Side-chain replacements in a minibinder against a sigma-24 subunit

The target was the RNA polymerase sigma-24 subunit, ECF subfamily, from the Terrabacteria group.

Target sequence: MARARSGDRKAFSELVRRHQTAVYRVCYRVLGDPEDARDAVQEAFVRCFTKLGSFEGRSSFKTWMLRLAINVSLNERKARARPLPPELREPPADPSGPEDDLLRKEAAERVHRALRLLQPNHRAAVVLRDLEGMSHAEVAEVLGVPEATARSWAYRGRQRLKDLVT

Starting binder sequence: SEAIEALEKLKGVRNVKILLQLLQIYQIPYNIPTKDAYNFLKKIIERKKKNASPEDLAILERRLELMKEDIEDEEEFEEEE

Structure prediction before any mutation:
């Protein structure tokens, strides 16, 4: 962390490698499109590298990257596509364990289909809260909204999903 | 009963991070009520207190706290409707 703040490209690359899978997964679930998710992750990396010296460490690096990637994508029209580093052009595999990969794949496909039916704001709140396990304060920070709004969006998204899968 | 079957599949998962990932993923497509997921996780924590590492228990307890907040939020929003 501290070395990356000073512009050490090797230290920054290690932070990227550690977090890129989780950031991409979230962006993909929120944005609903692989190309949009890759663009959002690329833009977040570029901004994080140029701004890392100003990162005060009050939030986790993951939360900070997600704020940059998702807030820009949800609130602004897409900018020109930029090339990704080769290791980011395909979503990396989740390293969480091999014994239940088939069950995880089937459940994830169902989740993806259900999430596409939500309004974008509710989808983002549900993804961050229910799938990523963030506090409502963290969700509010990522989305740039009051905490009460983040709570309401997560609740409404869950109720909508309940209706759609029954 | 699909929800019950999904939760039963999770009981065999030993890695707590994988168990939580699967529980989080399963809640949506199987329409598992937040209260049922909370009660399931609470039972898992009780079973694991004896043998799980402090780090694993902290991970599980944090998720349990988030679920409790969600239950309270759901009750509050339903009263407003």
């Amino acid at each position: 962390m501290a070395r990356a703040r000073s512009g050490d490209r090797k230290a920054f690359s290690e932070l990227v490698r550690r977090h890129q899978t989780a950031v991409y997964r979230v962006c993909y679930r929120v944005l609903g499109d692989p190309e949009d998710a890759r663009d959002a992750v690329q833009e977040a990396f570029v901004r994080c590298f140029t701004k890392l010296g100003s990162f005060e460490g009050r939030s986790s690096f993951k939360t900070w990257m997600l704020r940059l990637a998702i807030n820009v994508s949800l609130n602004e029209r897409k900018a020109r596509a930029r090339p990704l580093p080769p290791e980011l052009r395909e979503p990396p595999a989740d390293p969480s364990g091999p014994e239940d990969d088939l069950l995880r794949k089937e459940a994830a496909e169902r989740v993806h289909r259900a999430l596409r039916l939500l309004q974008p704001n509710h989808r983002a709140a549900v993804v961050l809260r229910d799938l990523e396990g963030m506090s409502h304060a963290e969700v509010a920070e990522v989305l740039g909204v009051p905490e009460a709004t983040a709570r309401s969006w997560a609740y409404r998204g869950r109720q909508r999903l309940k209706d759609l899968v029954t | 009963s699909e929800a019950i079957e999904a939760l039963e599949k999770l009981k065999g998962v030993r890695n707590v991070k994988i168990l939580l990932q699967l529980l989080q993923i399963y809640q949506i497509p199987y329409n598992i009520p937040t209260k049922d997921a909370y009660n399931f996780l609470k039972k898992i924590i009780e079973r694991k207190k004896k043998n799980a590492s402090p780090e694993d228990l902290a991970i599980l307890e944090r998720r349990l706290e988030l679920m409790k907040e969600d239950i309270e939020d759901e009750e509050e929003f339903e009263e407003e409707e």

All structures and binding outcomes described here were predicted by a model, and none was measured in an experiment.

1. The first variant combined Y26V, R62M and E69W. In the starting binder, Tyr26 in helix 2 rested against target Ala107. In helix 4, Arg62 formed a salt bridge with target Glu138 and a hydrogen bond to the Gly133 backbone, while Glu69 paired with target Arg129. By the model, this variant was far less likely to bind. It could not be placed reliably on the target. Losing two charge pairs was a plausible cause, although no single replacement could be blamed. The starting design remained the parent sequence.

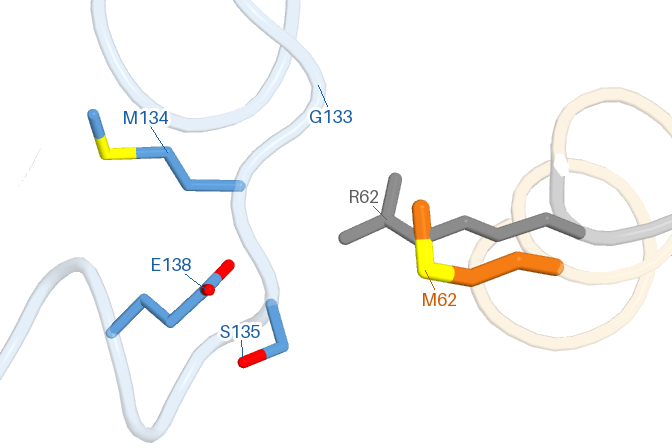
R62M is shown near target Gly133, Met134, Ser135 and Glu138, with the old side chain gray, the new one orange and target residues blue. The close-ups each come from a single predicted structure, whose polar contacts are dashed; a bond that most other predictions lack is treated as absent in the text.

2. E69Y alone put an aromatic ring in place of the glutamate paired with target Arg129. Predicted binding became less likely, and the replacement was dropped. Again no dependable binding arrangement emerged. Tyrosine can lie against an arginine but cannot balance its charge, so the position probably needed an acid.

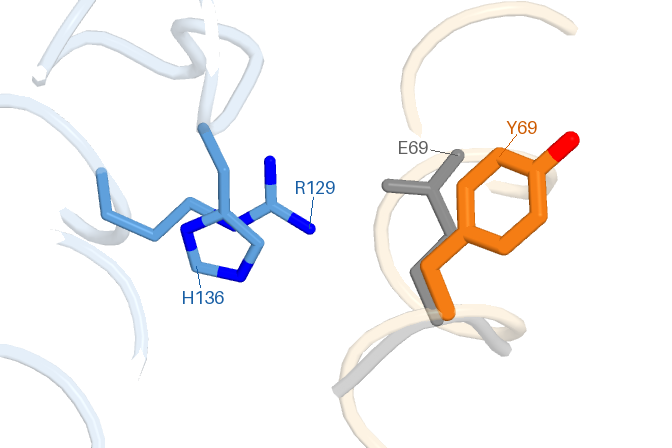
E69Y is shown with target Arg129 and His136.

3. K9R, L22A and F77M were made together. Binder Lys9 in helix 1 had grazed target Leu103, Leu22 in helix 2 had met target Asp100 and Arg104, and Phe77 in helix 4 had lain against target Arg151, Ser152 and Tyr155. The model found the variant about as likely to bind as the parent sequence, which was retained. Arg9 made fuller contact with Leu103, Ala22 only brushed Arg104, and Met77 kept Arg151 and Tyr155. Either these positions were tolerant or small gains and losses cancelled.

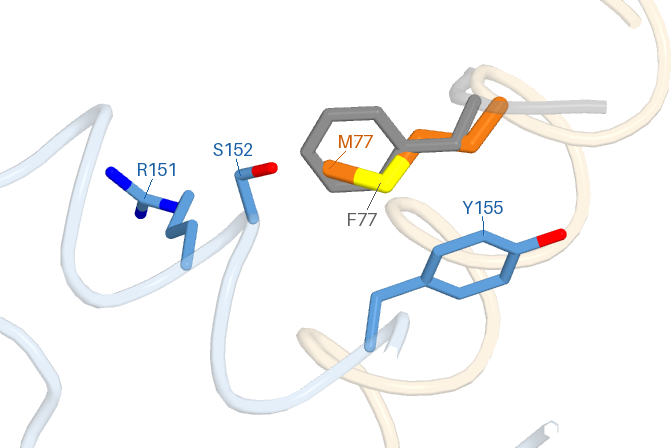
F77M is shown beside target Arg151, Ser152 and Tyr155.

4. D70M, D73W and E81W replaced three acids toward the binder's C-terminus. Asp70 had formed salt bridges with target Arg129 and Arg158, Asp73 with target Arg151, and Glu81 with target Arg156. Asp73 had also hydrogen-bonded to target His136. The computed likelihood of binding fell sharply, and the variant was discarded. Its position on the target was uncertain. Bulky, uncharged side chains presumably suited this arginine-rich surface poorly, though their separate effects were unknown.

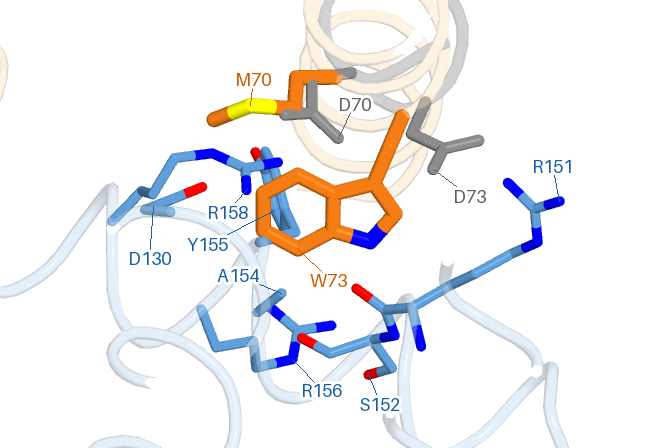
D73W and D70M are laid onto the earlier design's pose, near target Asp130, Arg151, Tyr155 and Arg158.

5. Q27R lengthened a helix 2 glutamine that had no stable contact with the target, and gave it a positive charge. The variant was more likely to bind, by the model, and became the parent sequence. Binder Arg27 lay near target Arg158, a pairing of like charges that would ordinarily repel. The contacts did not explain the gain.

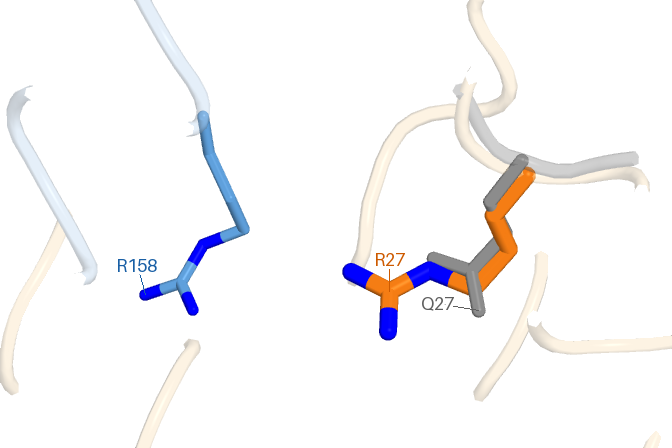
Q27R is shown with target Arg158.

6. D73Q substituted a neutral amide for the helix 4 aspartate that paired with target Arg151. The model judged binding less likely, so Asp73 stayed. Gln73 still touched Arg151 but could not form the salt bridge. Elsewhere, binder Arg63 gained a hydrogen bond to the backbone of target Asp130, and binder Glu81 lost one to target Tyr155. The result suggested that charge mattered at position 73 beyond simple contact.

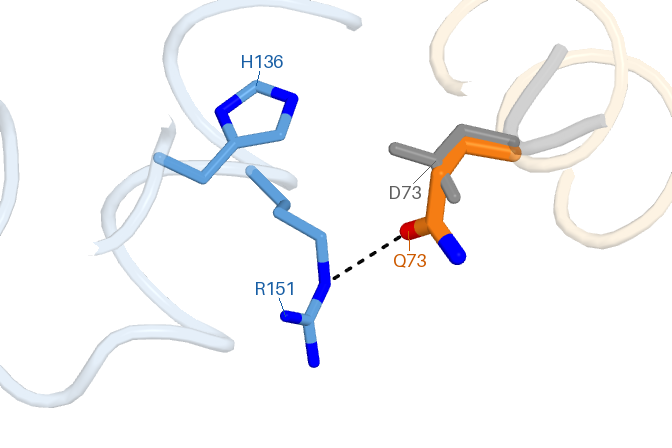
D73Q is shown beside target His136 and Arg151.

7. N31P changed a residue in the loop after helix 2, where the asparagine had leaned on target Lys162. The predicted likelihood of binding rose, and the replacement was carried forward. Pro31 kept that contact and also reached target Val165 and Thr166, while binder Lys9 lost contact with target Leu103. Proline offers a nonpolar ring and restricts the backbone, so broader packing or a stiffer loop may have helped.

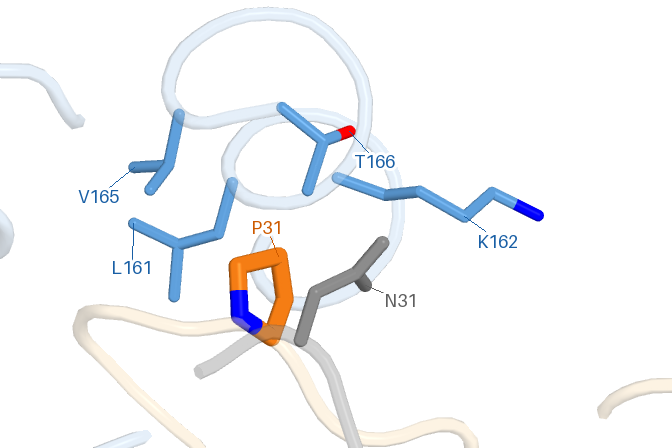
N31P is shown with target Leu161, Lys162, Val165 and Thr166.

8. Y30N shortened a tyrosine at the end of helix 2 that both lay against target Arg110 and hydrogen-bonded to it. This variant was less likely to bind in the model and was set aside. Asn30 preserved a hydrogen bond but lost the packing. Binder Pro31 gained contact with target Leu161, and binder Tyr26 left target Ala107. The broad face of the ring was probably worth more here than the hydrogen bond.

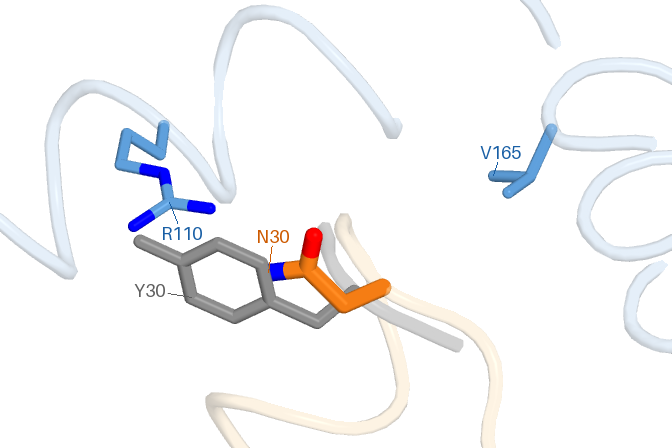
Y30N is shown with target Arg110 and Val165.

9. The next variant carried I28M, R63L and E74D. Binder Ile28 in helix 2 had nestled among target Val111, Leu115 and Leu161. In helix 4, Arg63 had skimmed target Asp130, Glu132 and Gly133, while Glu74 had touched target Tyr155 and paired with Arg158. Binding was predicted to be much less likely, and the parent sequence stood. No trustworthy complex was available to inspect. Flexible methionine may have fitted the nonpolar patch less well, or the shorter aspartate may have fallen short of Arg158, but the three effects could not be separated.

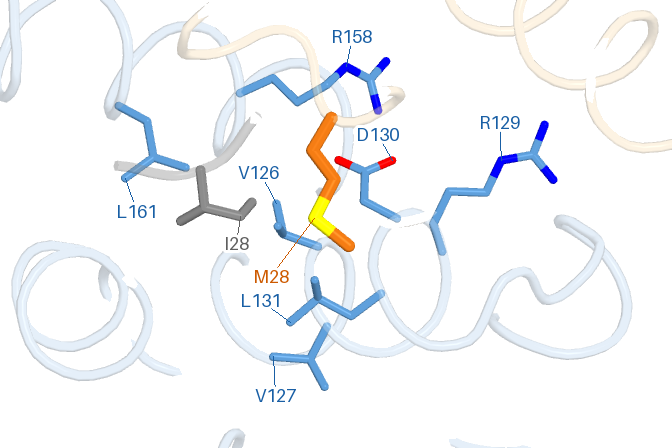
I28M is laid onto the earlier design's pose, near target Val126, Leu131, Arg158 and Leu161.

10. V13E, Q24G and P29A were introduced together. Binder Val13, in a loop, had lightly touched target Asp100. In helix 2, Gln24 had contacted target Asp130, and Pro29 had sat against target Arg110 and Val111. The model rated this variant more likely to bind, and all three replacements entered the parent sequence. Glu13 had no lasting contact, Gly24 only grazed target Asp130 and Leu131, and Ala29 kept Arg110. Binder Arg27 now lay against target Asp130, although Tyr30 lost its hydrogen bond to target Arg110 and Pro31 its contact with target Lys162. Removing a side chain and a helical proline may have let helix 2 settle differently, but the credit belonged to the set.

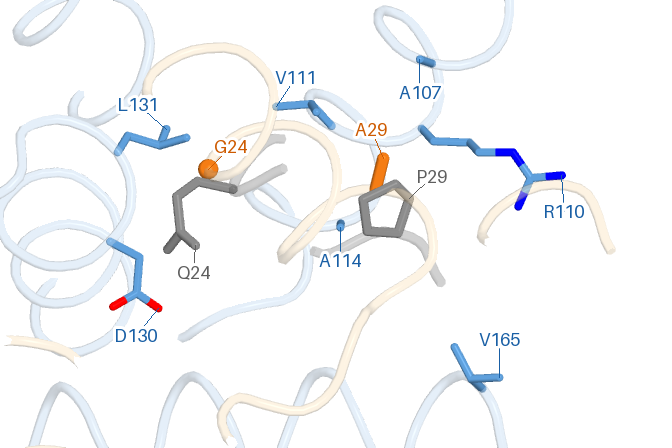
P29A and Q24G are shown near target Arg110, Val111, Asp130 and Leu131.

11. G24S, I28L and F77Y followed. Binder Gly24 had been at the edge of target Asp130 and Leu131, Ile28 among target Val111, Leu115, Val126, Leu131 and Leu161, and Phe77 against target Arg151, Ser152 and Tyr155. The predicted chance of binding was essentially unchanged, and none was kept. Ser24 hydrogen-bonded to the Asp130 backbone and pressed on Leu131, but Leu28 lost Leu115 and Val126, and Tyr77 lost Arg151. Contacts elsewhere also came and went, so gains may have offset losses.

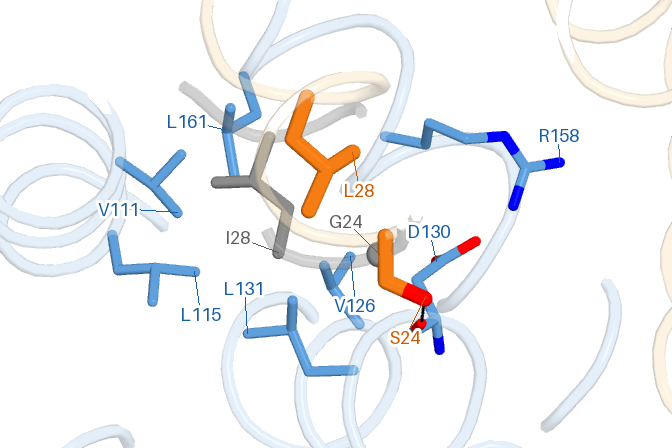
I28L and G24S are shown among target Val111, Leu115, Val126, Asp130, Leu131 and Leu161.

12. I71V trimmed a helix 4 isoleucine that made no persistent target contact. By the model, the variant was about as likely to bind as before, and it was not adopted. Val71 likewise stayed out of the interface, which probably explained the tolerance. A new hydrogen bond between binder Thr34 and target Arg158 brought no evident benefit.

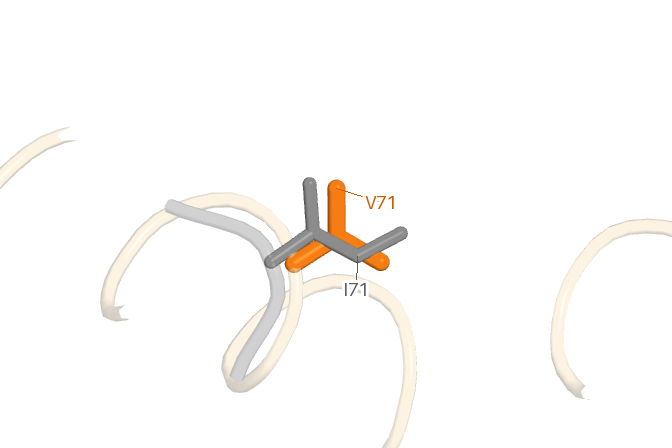
I71V is shown with no target residue close enough to draw.

13. L22T, F77Y and E81N were combined. Binder Leu22 by now had no regular partner, Phe77 touched target Arg151, Ser152 and Tyr155, and Glu81 touched and hydrogen-bonded to that same tyrosine. The modelled likelihood of binding held about level, leaving the parent sequence in place. Thr22 and Asn81 did not engage the target, while Tyr77 lost Arg151 but added a hydrogen bond to the Ser152 backbone. Position 77 seemed to accept several large side chains, all of which reached Tyr155.

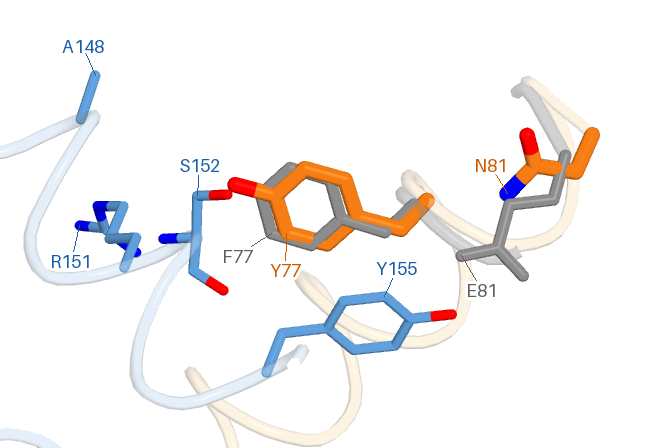
F77Y and E81N are shown with target Ala148, Arg151, Ser152 and Tyr155.

14. I32V shortened a binder loop residue with no sustained target contact. It made little difference to predicted binding and was not retained. Val32 also found no partner. Binder Asp70 lost its hydrogen bond to target His136, which suggested that this bond was dispensable.

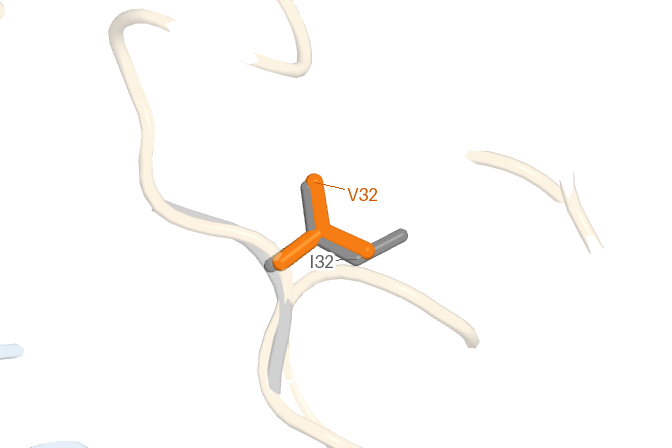
I32V is shown without target residues, as none lay close enough.

15. E80Q removed the charge from a helix 4 glutamate that had no settled contact with the target. The model saw binding as about equally likely, and the parent sequence was kept. Gln80 was similarly unengaged. Set beside D73Q, this implied that an acid's value depended on having a partner.

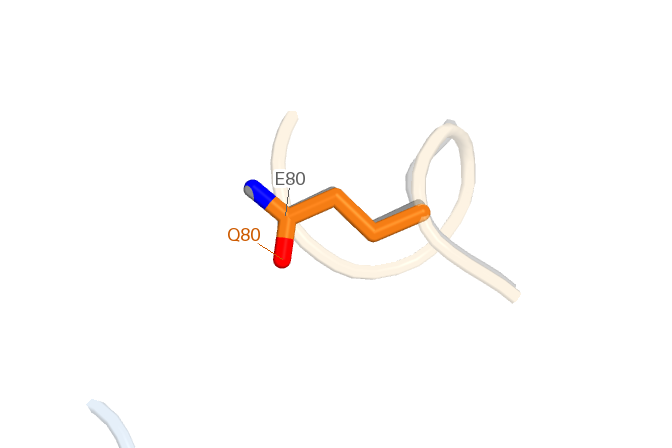
E80Q is shown with no target residue in drawing range.

16. E81M replaced the binder's terminal glutamate, which lay against target Tyr155 and hydrogen-bonded to it. The computed prospect of binding scarcely moved, so Glu81 remained. Met81 kept neither interaction, suggesting that these contacts at the chain end contributed little.

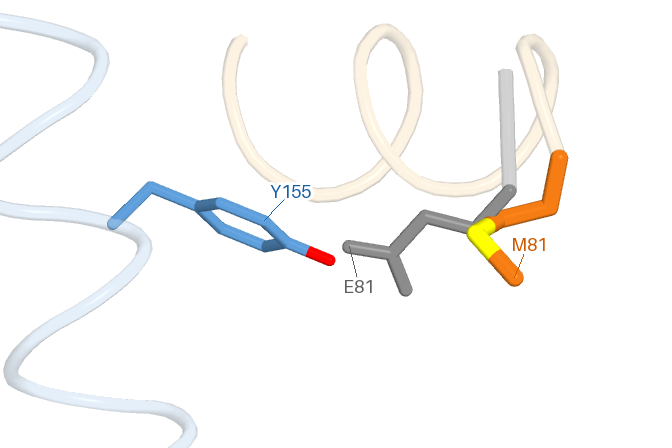
E81M is shown with target Tyr155.

The best design carried V13E, Q24G, Q27R, P29A and N31P, and by the model it was far more likely to bind than the starting sequence.

Final binder sequence: SEAIEALEKLKGERNVKILLQLLGIYRIAYPIPTKDAYNFLKKIIERKKKNASPEDLAILERRLELMKEDIEDEEEFEEEE

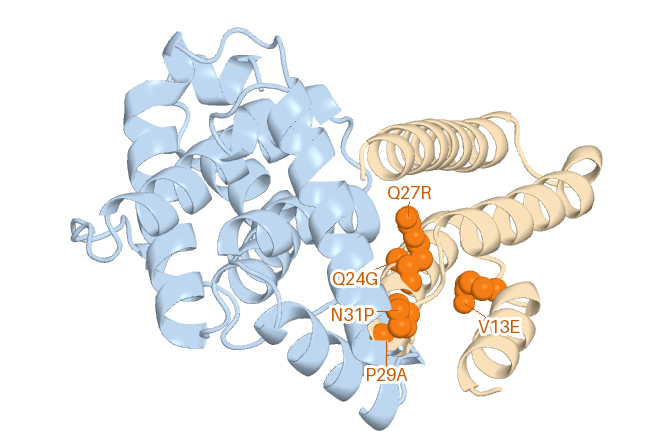
The whole final complex is shown with the target pale blue, the binder pale orange and the side chains that differ from the start as orange spheres.

The predictions favored a binder that met two kinds of target surface. Along helix 4, they favored matched charges: Glu69 and Asp70 against target Arg129, Asp70 and Glu74 against target Arg158, Asp73 against target Arg151, and Arg62 against target Glu138. Single replacements supported the need for acids at positions 69 and 73, whereas the others were changed only in groups. Around helix 2, the predictions favored packing, with a branched nonpolar residue at 28 against target Val111, Leu131 and Leu161, an aromatic ring at 30 against target Arg110, and proline at 31 near target Val165. Arginine at 27 also helped, and in the final complex it formed a salt bridge with target Asp130. Glu13, Gly24 and Ala29 were favored as a set.

Binder positions 22, 32, 71, 77, 80 and 81 each tolerated some change. The replacements to avoid, by the model, were those that put neutral or bulky side chains in place of the paired acids of helix 4, or that removed the ring at position 30.